# Designing a minibinder for a DUF2158 domain-containing protein from Burkholderiales

Target sequence: MSQSARITGPVVYREGDGPNITIPEGPIEFQESEFDVTLSWSEGDTRGVTAIPLSDFHRYLAARAIQVEGQPS

Starting binder: SDYIVEEYAEFFPKELSEETREEAIRVLREIVRELREASPEEKLEAYRRGIERIDELKKKLAGRYSKRVLNKLQNIMKIAVRMVFSELLREDAQ

A model of the two together, with the target as the first chain:
Amino acid sequence: MSQSARITGPVVYREGDGPNITIPEGPIEFQESEFDVTLSWSEGDTRGVTAIPLSDFHRYLAARAIQVEGQPS
Amino acid sequence: SDYIVEEYAEFFPKELSEETREEAIRVLREIVRELREASPEEKLEAYRRGIERIDELKKKLAGRYSKRVLNKLQNIMKIAVRMVFSELLREDAQ
């Protein structure tokens, strides 16, 4: 089941074999698995999606680059 | 597993022709089938072969689409395969 969060600071991912891409600030949905977190967001009339390691997700939470909806910070 | 393919196909770059979109979906479905059919001992190798097939598709499409579009397609396909792989490993551990 996916959950809501916001990108409020710099969050990057590697796009395939390509460059690092910064996720735009704003609302995202995320879903945690055993080893990583899948993030999805809207970019105009299309959508973005990626997976990052679970440790990176927690690091972004600690840095407040990602903020989960409904959690005090 | 089959719903994961449909779900992640929705993220495919809009620049893809319908023919290319259908080819990518077919590749994903074939990878998922091989993962599902592999014994527990063979699943990691089936996963690695699936990743190689995605890389092969990217090479086949080179020159028809920009690197940005192909890198996005590659990323989405690999995430879908990893999600299925993780789901199947969890089921085998039950």
């Amino acid at each position: 089941m996916s959950q809501s969060a916001r990108i409020t600071g710099p969050v990057v991912y590697r796009e395939g074999d390509g460059p690092n891409i910064t996720i735009p600030e704003g609302p995202i949905e995320f879903q945690e698995s055993e080893f990583d977190v899948t993030l999805s967001w809207s970019e105009g009339d299309t959508r973005g999606v990626t997976a990052i390691p679970l440790s990176d997700f927690h690091r972004y939470l600690a840095a407040r680059a990602i903020q989960v909806e409904g959690q005090p910070s | 597993s089959d719903y994961i393919v449909e779900e992640y196909a929705e993220f495919f770059p809009k620049e893809l022709s319908e023919e290319t979109r259908e080819e990518a979906i077919r590749v994903l479905r074939e990878i998922v089938r091989e993962l599902r059919e592999a014994s527990p001992e063979e699943k990691l190798e089936a996963y690695r072969r699936g990743i190689e097939r995605i890389d092969e598709l990217k090479k086949k499409l080179a020159g028809r689409y920009s690197k940005r579009v192909l890198n996005k397609l590659q990323n989405i396909m690999k995430i879908a395969v990893r999600m299925v792989f993780s789901e199947l490993l969890r089921e085998d551990a039950q």

All structures here are modeled, and every effect on binding is a prediction drawn from them, not a measurement.

## Helix 3 and the middle of helix 4

Q: What does I51→M do in the binder's helix 3?

A: Predicted binding is much weaker. Neither side chain makes steady contact with the target, though binder N71 loses its packing against target G18. The contacts do not explain so large a drop; flexible methionine may support the binder's fold less well.

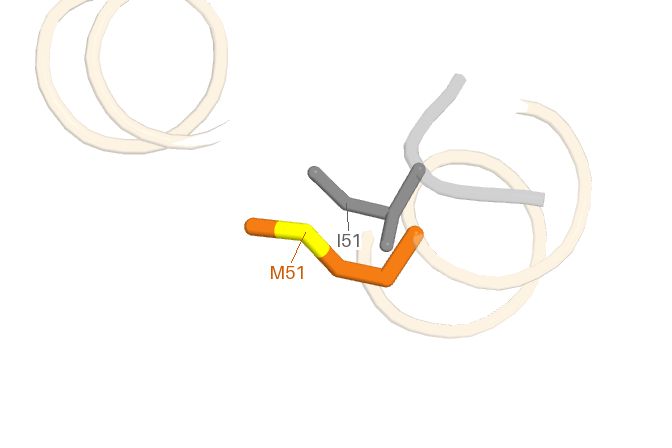
Binder I51→M, with no target residue near enough to draw; close-ups show old side chains in gray, new ones in orange and target residues in blue. The close-ups each come from a single predicted structure, whose polar contacts are dashed; the discussion ignores those that don't recur across predictions.

Q: How does K14→T/N75→F/K78→R compare with the parent sequence, still the starting binder?

A: It is a far poorer predicted binder, with no reliable placement on the target. In the parent, loop residue K14 rests against target T46. On helix 4, N75 lies against target E15 and hydrogen-bonds to T50, while K78 grazes target D17. Phenylalanine cannot make that hydrogen bond, but any of the mutations could contribute.

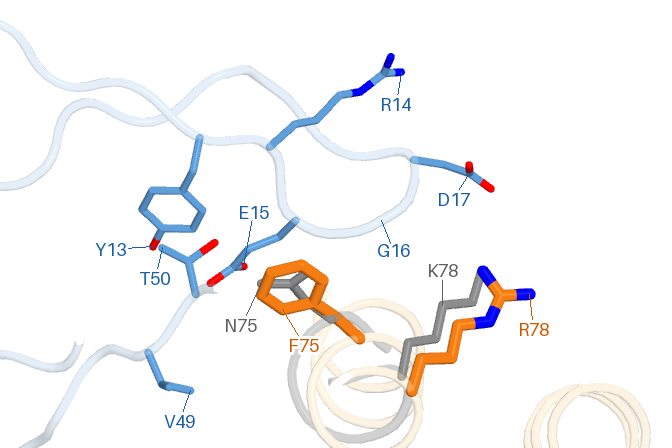
Binder N75→F and K78→R near target E15, D17 and T50.

## Helix 1 and its neighbors on the target's strands

Q: What happens with F11→R in helix 1?

A: The predicted loss is large. The F11 ring lies across target S40, R47, G48 and V49. Arginine keeps only the packing on V49 and brings a positive charge close to target R47, and binder K72 loses its hydrogen bond to that residue's backbone. Lost packing and repulsion probably both matter.

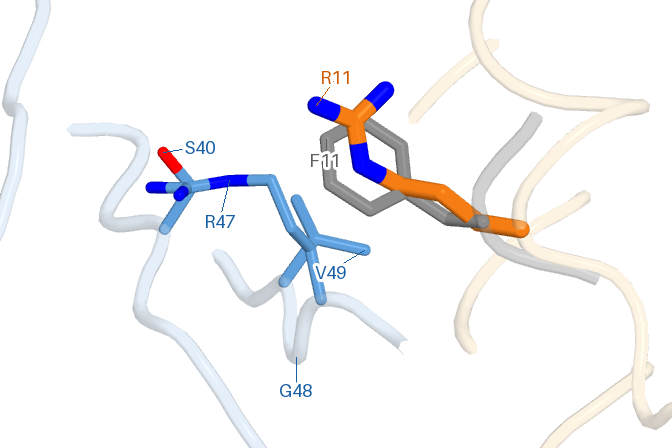
Binder F11→R beside target S40, R47, G48 and V49.

Q: How does F11→I/N71→L/I79→K fare?

A: It is predicted to bind far worse, and its position on the target is uncertain. Besides F11's ring, it replaces two helix 4 side chains: N71, which meets target E15 and G18, and I79, which sits on target T50 and A51. A charge may be unwelcome at 79, but the effects cannot be separated.

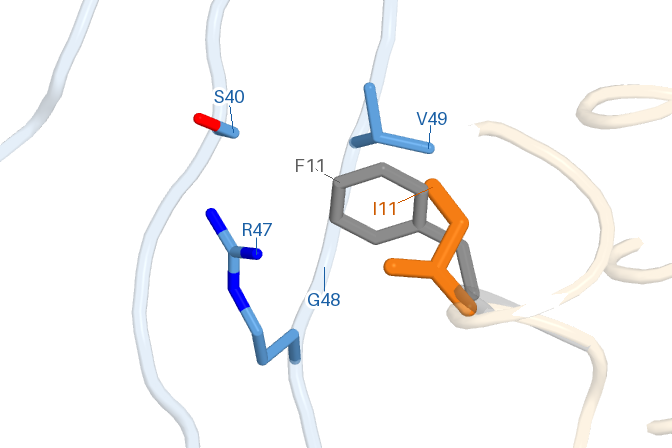
Binder F11→I, overlaid on the parent's pose, with target S40 and R47 to V49.

Q: What follows from F11→E/K78→L/M83→A?

A: Predicted binding is again much weaker. E11 forms a salt bridge with target R47 and still touches V49, but leaves S40 and G48. L78 brushes target G16 instead of D17, and A83 gives up methionine's light touch on target T38.

Binder N75 gains a hydrogen bond to the target's G16 backbone, while binder N71 leaves target G18 and binder R82 loses its salt bridge to target D36. The new polar contacts apparently cannot offset the combined losses.

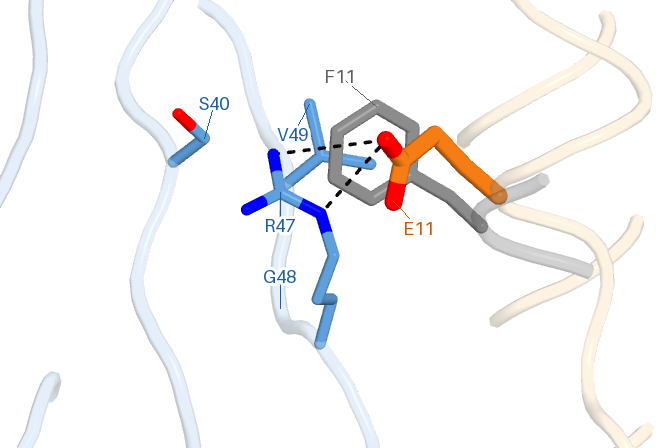
Binder F11→E beside target S40, R47, G48 and V49.

Q: What about Y8→D/F11→V/K14→E?

A: The set is expected to reduce affinity sharply, and no dependable complex emerges. In the parent, Y8 leans on target T38, F11 covers the patch around target G48, and K14 meets target T46. Removing both rings while adding negative charges plausibly strips this side of its packing.

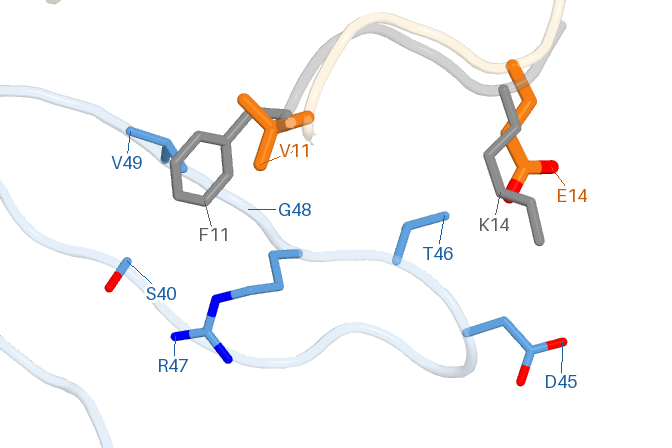
Binder F11→V and K14→E near target S40 and D45 to V49.

Q: Where does F11→D/K78→R/R82→T lead?

A: It gives a large predicted loss, with no well-defined binding position. Short, charged aspartate is a poor likeness of F11, and threonine cannot reproduce the salt bridge from R82, on helix 4, to target D36. K78 only skims target D17, but its mutation cannot be judged separately.

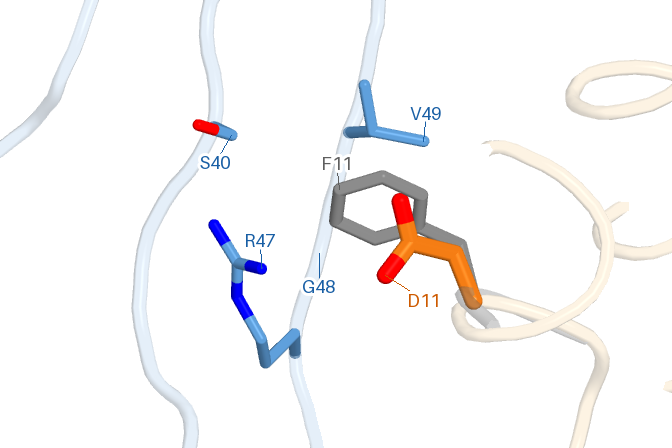
Binder F11→D, overlaid on the parent's pose, with target S40 and R47 to V49.

## The face of helix 4

Q: What does N75→E do alone?

A: The variant is predicted to bind far worse and cannot be placed with confidence. Asparagine fits against target E15 while hydrogen-bonding to T50. Glutamate is longer, cannot donate a side-chain hydrogen bond and would put a negative charge near target E15. With N75→F also among the losses, this site seems to need a compact, neutral, polar residue.

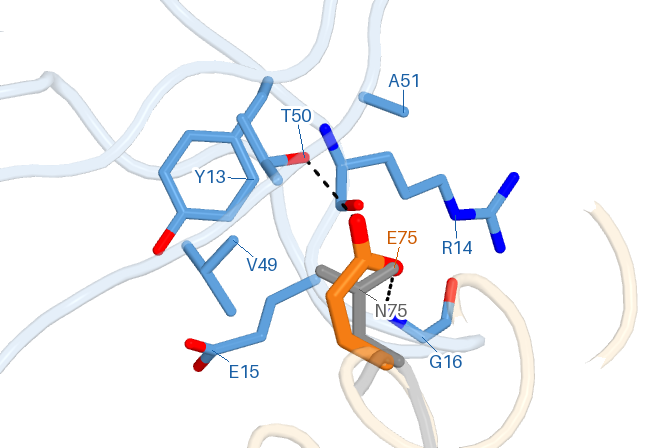
Binder N75→E near target E15, G16, V49 and T50.

Q: How does Q74→H/K78→R/I79→H perform?

A: It is a much poorer predicted binder, again without a trustworthy pose. Q74 lies against target G16 and D17 and hydrogen-bonds to both the backbone and side chain of D17. A rigid ring may not match that geometry, and histidine at 79 may crowd target T50 and A51. Neither idea is tested alone.

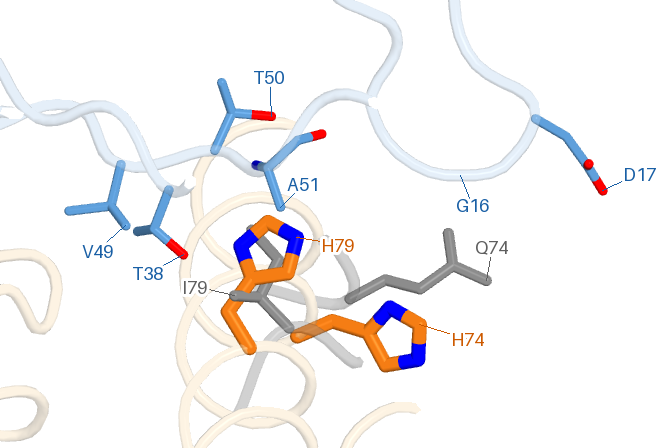
Binder Q74→H and I79→H near target G16, D17, T50 and A51.

Q: What is the effect of I79→V?

A: Predicted binding is stronger. Valine, one carbon smaller, keeps the packing on target T50 and A51. Binder Y8 now reaches target V49, and binder N75 gains a hydrogen bond to that residue's backbone. The smaller side chain probably lets the helix settle closer to the strand. This variant becomes the parent sequence.

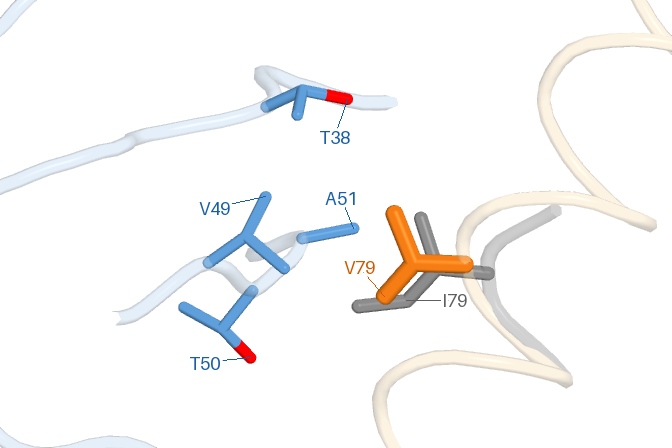
Binder I79→V beside target T38, V49, T50 and A51.

Q: What does V32→I/K43→R/I76→V do to this parent?

A: The result is a predicted gain. Position 32 in helix 2 and position 43 in helix 3 make no lasting target contact before or after. Position 76 rests on target V49 as either isoleucine or valine. A snugger fit there is possible, but the contacts reveal no cause and no single mutation can be credited. All three join I79→V in the parent sequence.

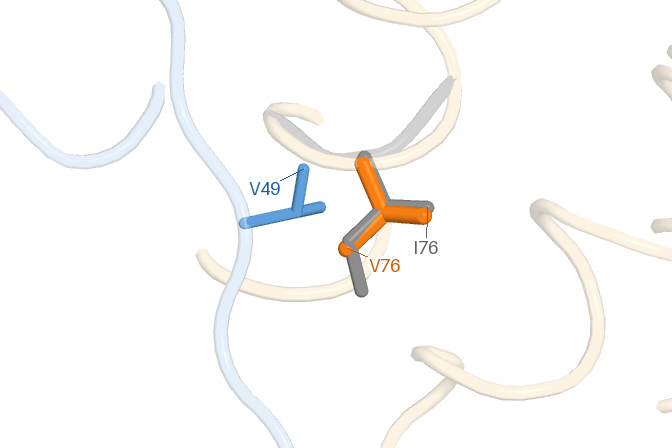
Binder I76→V beside target V49.

## The interface and its surroundings

Q: Does E6→R in helix 1 change anything?

A: Predicted binding is about the same. Neither residue engages the target steadily, which probably explains why reversing the charge matters so little. The parent keeps E6.

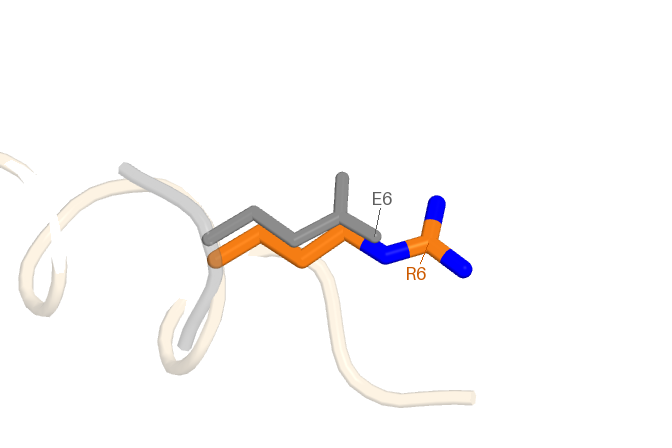
Binder E6→R, with no target residue close enough to show.

Q: How does K14→N/V76→F/V79→R turn out?

A: It is expected to reduce affinity greatly, and its docking is unresolved. In this parent, K14 touches target T46 and hydrogen-bonds to the D45 backbone, while the valines sit against target V49, T50 and A51. Bulky replacements could push helix 4 off that strand, though the loop mutation may also contribute.

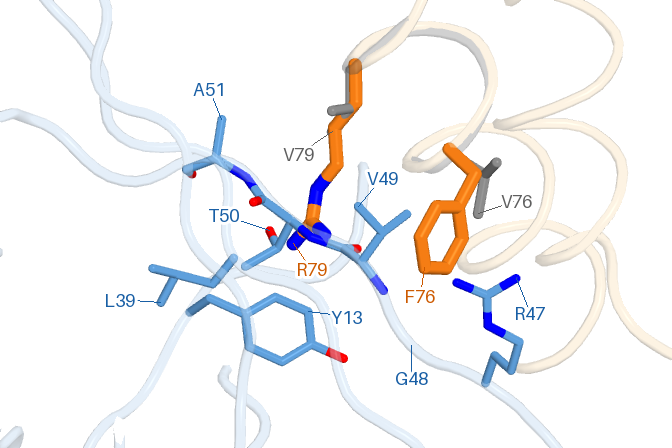
Binder V76→F and V79→R, overlaid on the parent's pose, with target V49, T50 and A51.

Q: What comes of E10→G/E41→K/E91→R?

A: Predicted binding is essentially unchanged. Position 10 only grazes target R47 with either residue, and positions 41 and 91, in helices 3 and 4, have no steady target partner. Binder R82 adds packing against target D36, without evident benefit. These mutations are not kept.

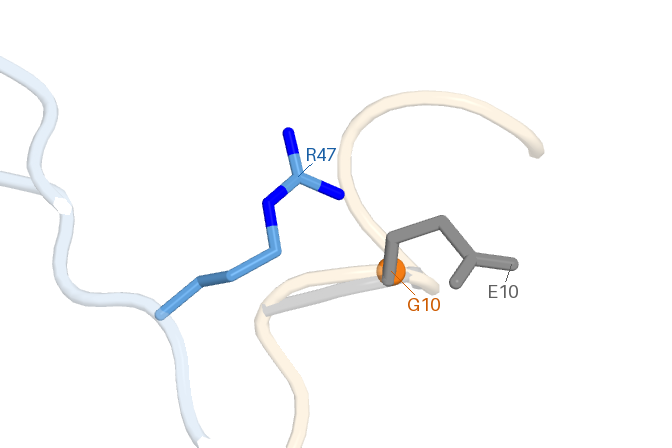
Binder E10→G near target R47.

Q: What does F11→W/R68→A/N71→L bring?

A: It brings a large predicted loss and no credible pose. Tryptophan stays aromatic but may be too big for F11's place over target G48. The other mutations replace R68, which brushes target E15, and N71, which lies against it, with nonpolar residues. This round therefore cannot show whether tryptophan alone is tolerated.

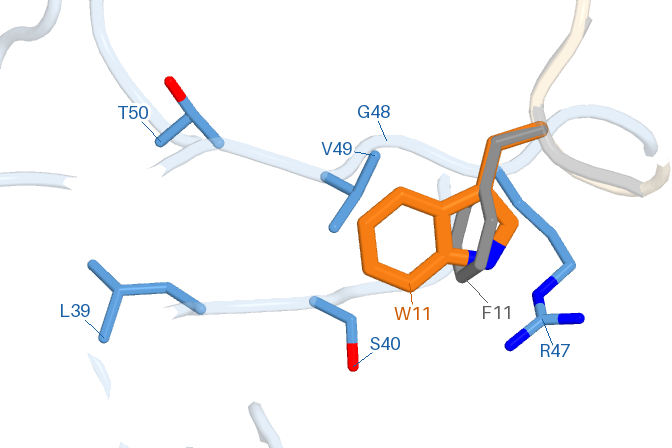
Binder F11→W, overlaid on the parent's pose, with target S40 and R47 to T50.

Q: How does F11→A fare?

A: It is predicted to bind worse. Alanine still touches target R47 and V49 but misses S40 and G48. Binder K72 trades its hydrogen bond to the target's R47 backbone for a salt bridge with target E43, and the backbone of binder E10 hydrogen-bonds to target T46.

Even without an added charge, losing the ring is costly, which suggests that its broad coverage matters. The parent keeps F11.

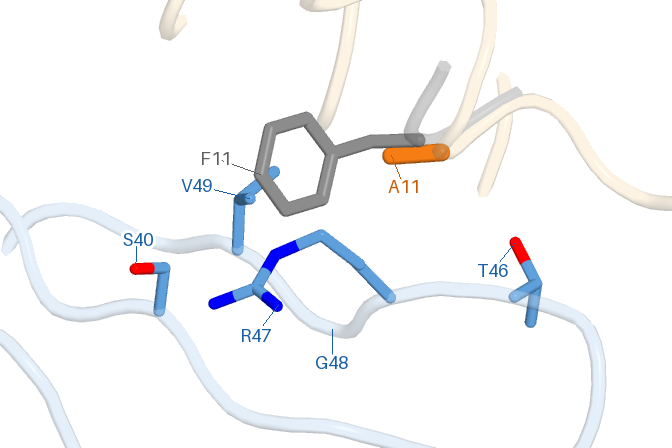
Binder F11→A beside target S40 and T46 to V49.

Q: What does I31→V do in helix 2?

A: It makes no appreciable difference to predicted binding. The change is conservative, and neither residue has steady contact with the target. The parent keeps I31.

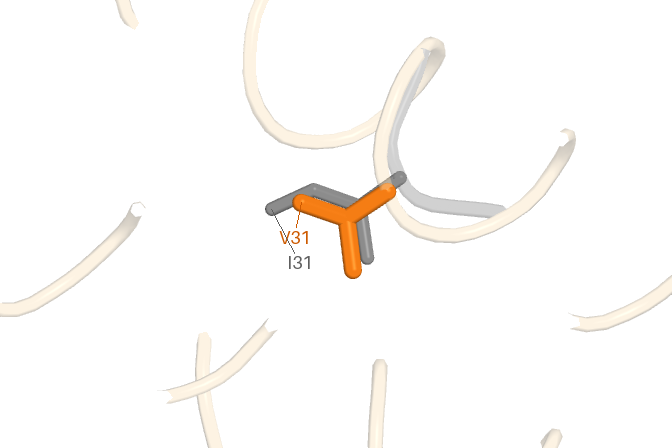
Binder I31→V, with no target residue within drawing range.

## The whole interface

The best design carries V32→I/K43→R/I76→V/I79→V. It is a far better predicted binder than the start, and its interface is modeled with confidence.

Final binder: SDYIVEEYAEFFPKELSEETREEAIRVLREIIRELREASPEERLEAYRRGIERIDELKKKLAGRYSKRVLNKLQNVMKVAVRMVFSELLREDAQ

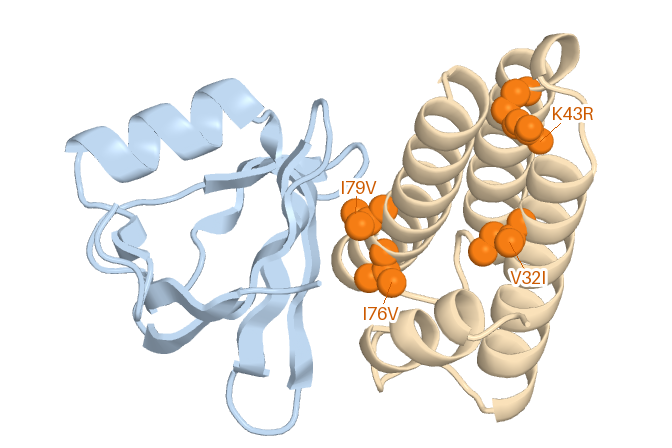
The final complex, with the target in pale blue, the binder in pale orange and the mutated side chains as orange spheres.

The predictions favor close nonpolar packing along the target strand from R47 to A51. Phenylalanine at binder position 11 covers target S40 and R47 to V49, and every variant replacing it does worse. Valine is favored at 79, against target T50 and A51. Binder V76 and Y8 both meet target V49, although neither is tested alone.

Polar contacts surround this packing. The clearest preference is for asparagine at 75, hydrogen-bonded to target T50 and the V49 backbone. The best model also pairs binder Q74 and K58 with target D17, binder R82 with target D36, binder K72 with the target's R47 backbone and binder K14 with the target's D45 backbone. Their individual worth is not established.

The predictions argue against arginine or alanine at 11, glutamate at 75 and methionine at 51, even though that last position makes no steady target contact. Bulky or charged residues at 76 and 79 also look unfavorable, on the weaker evidence of combined mutations.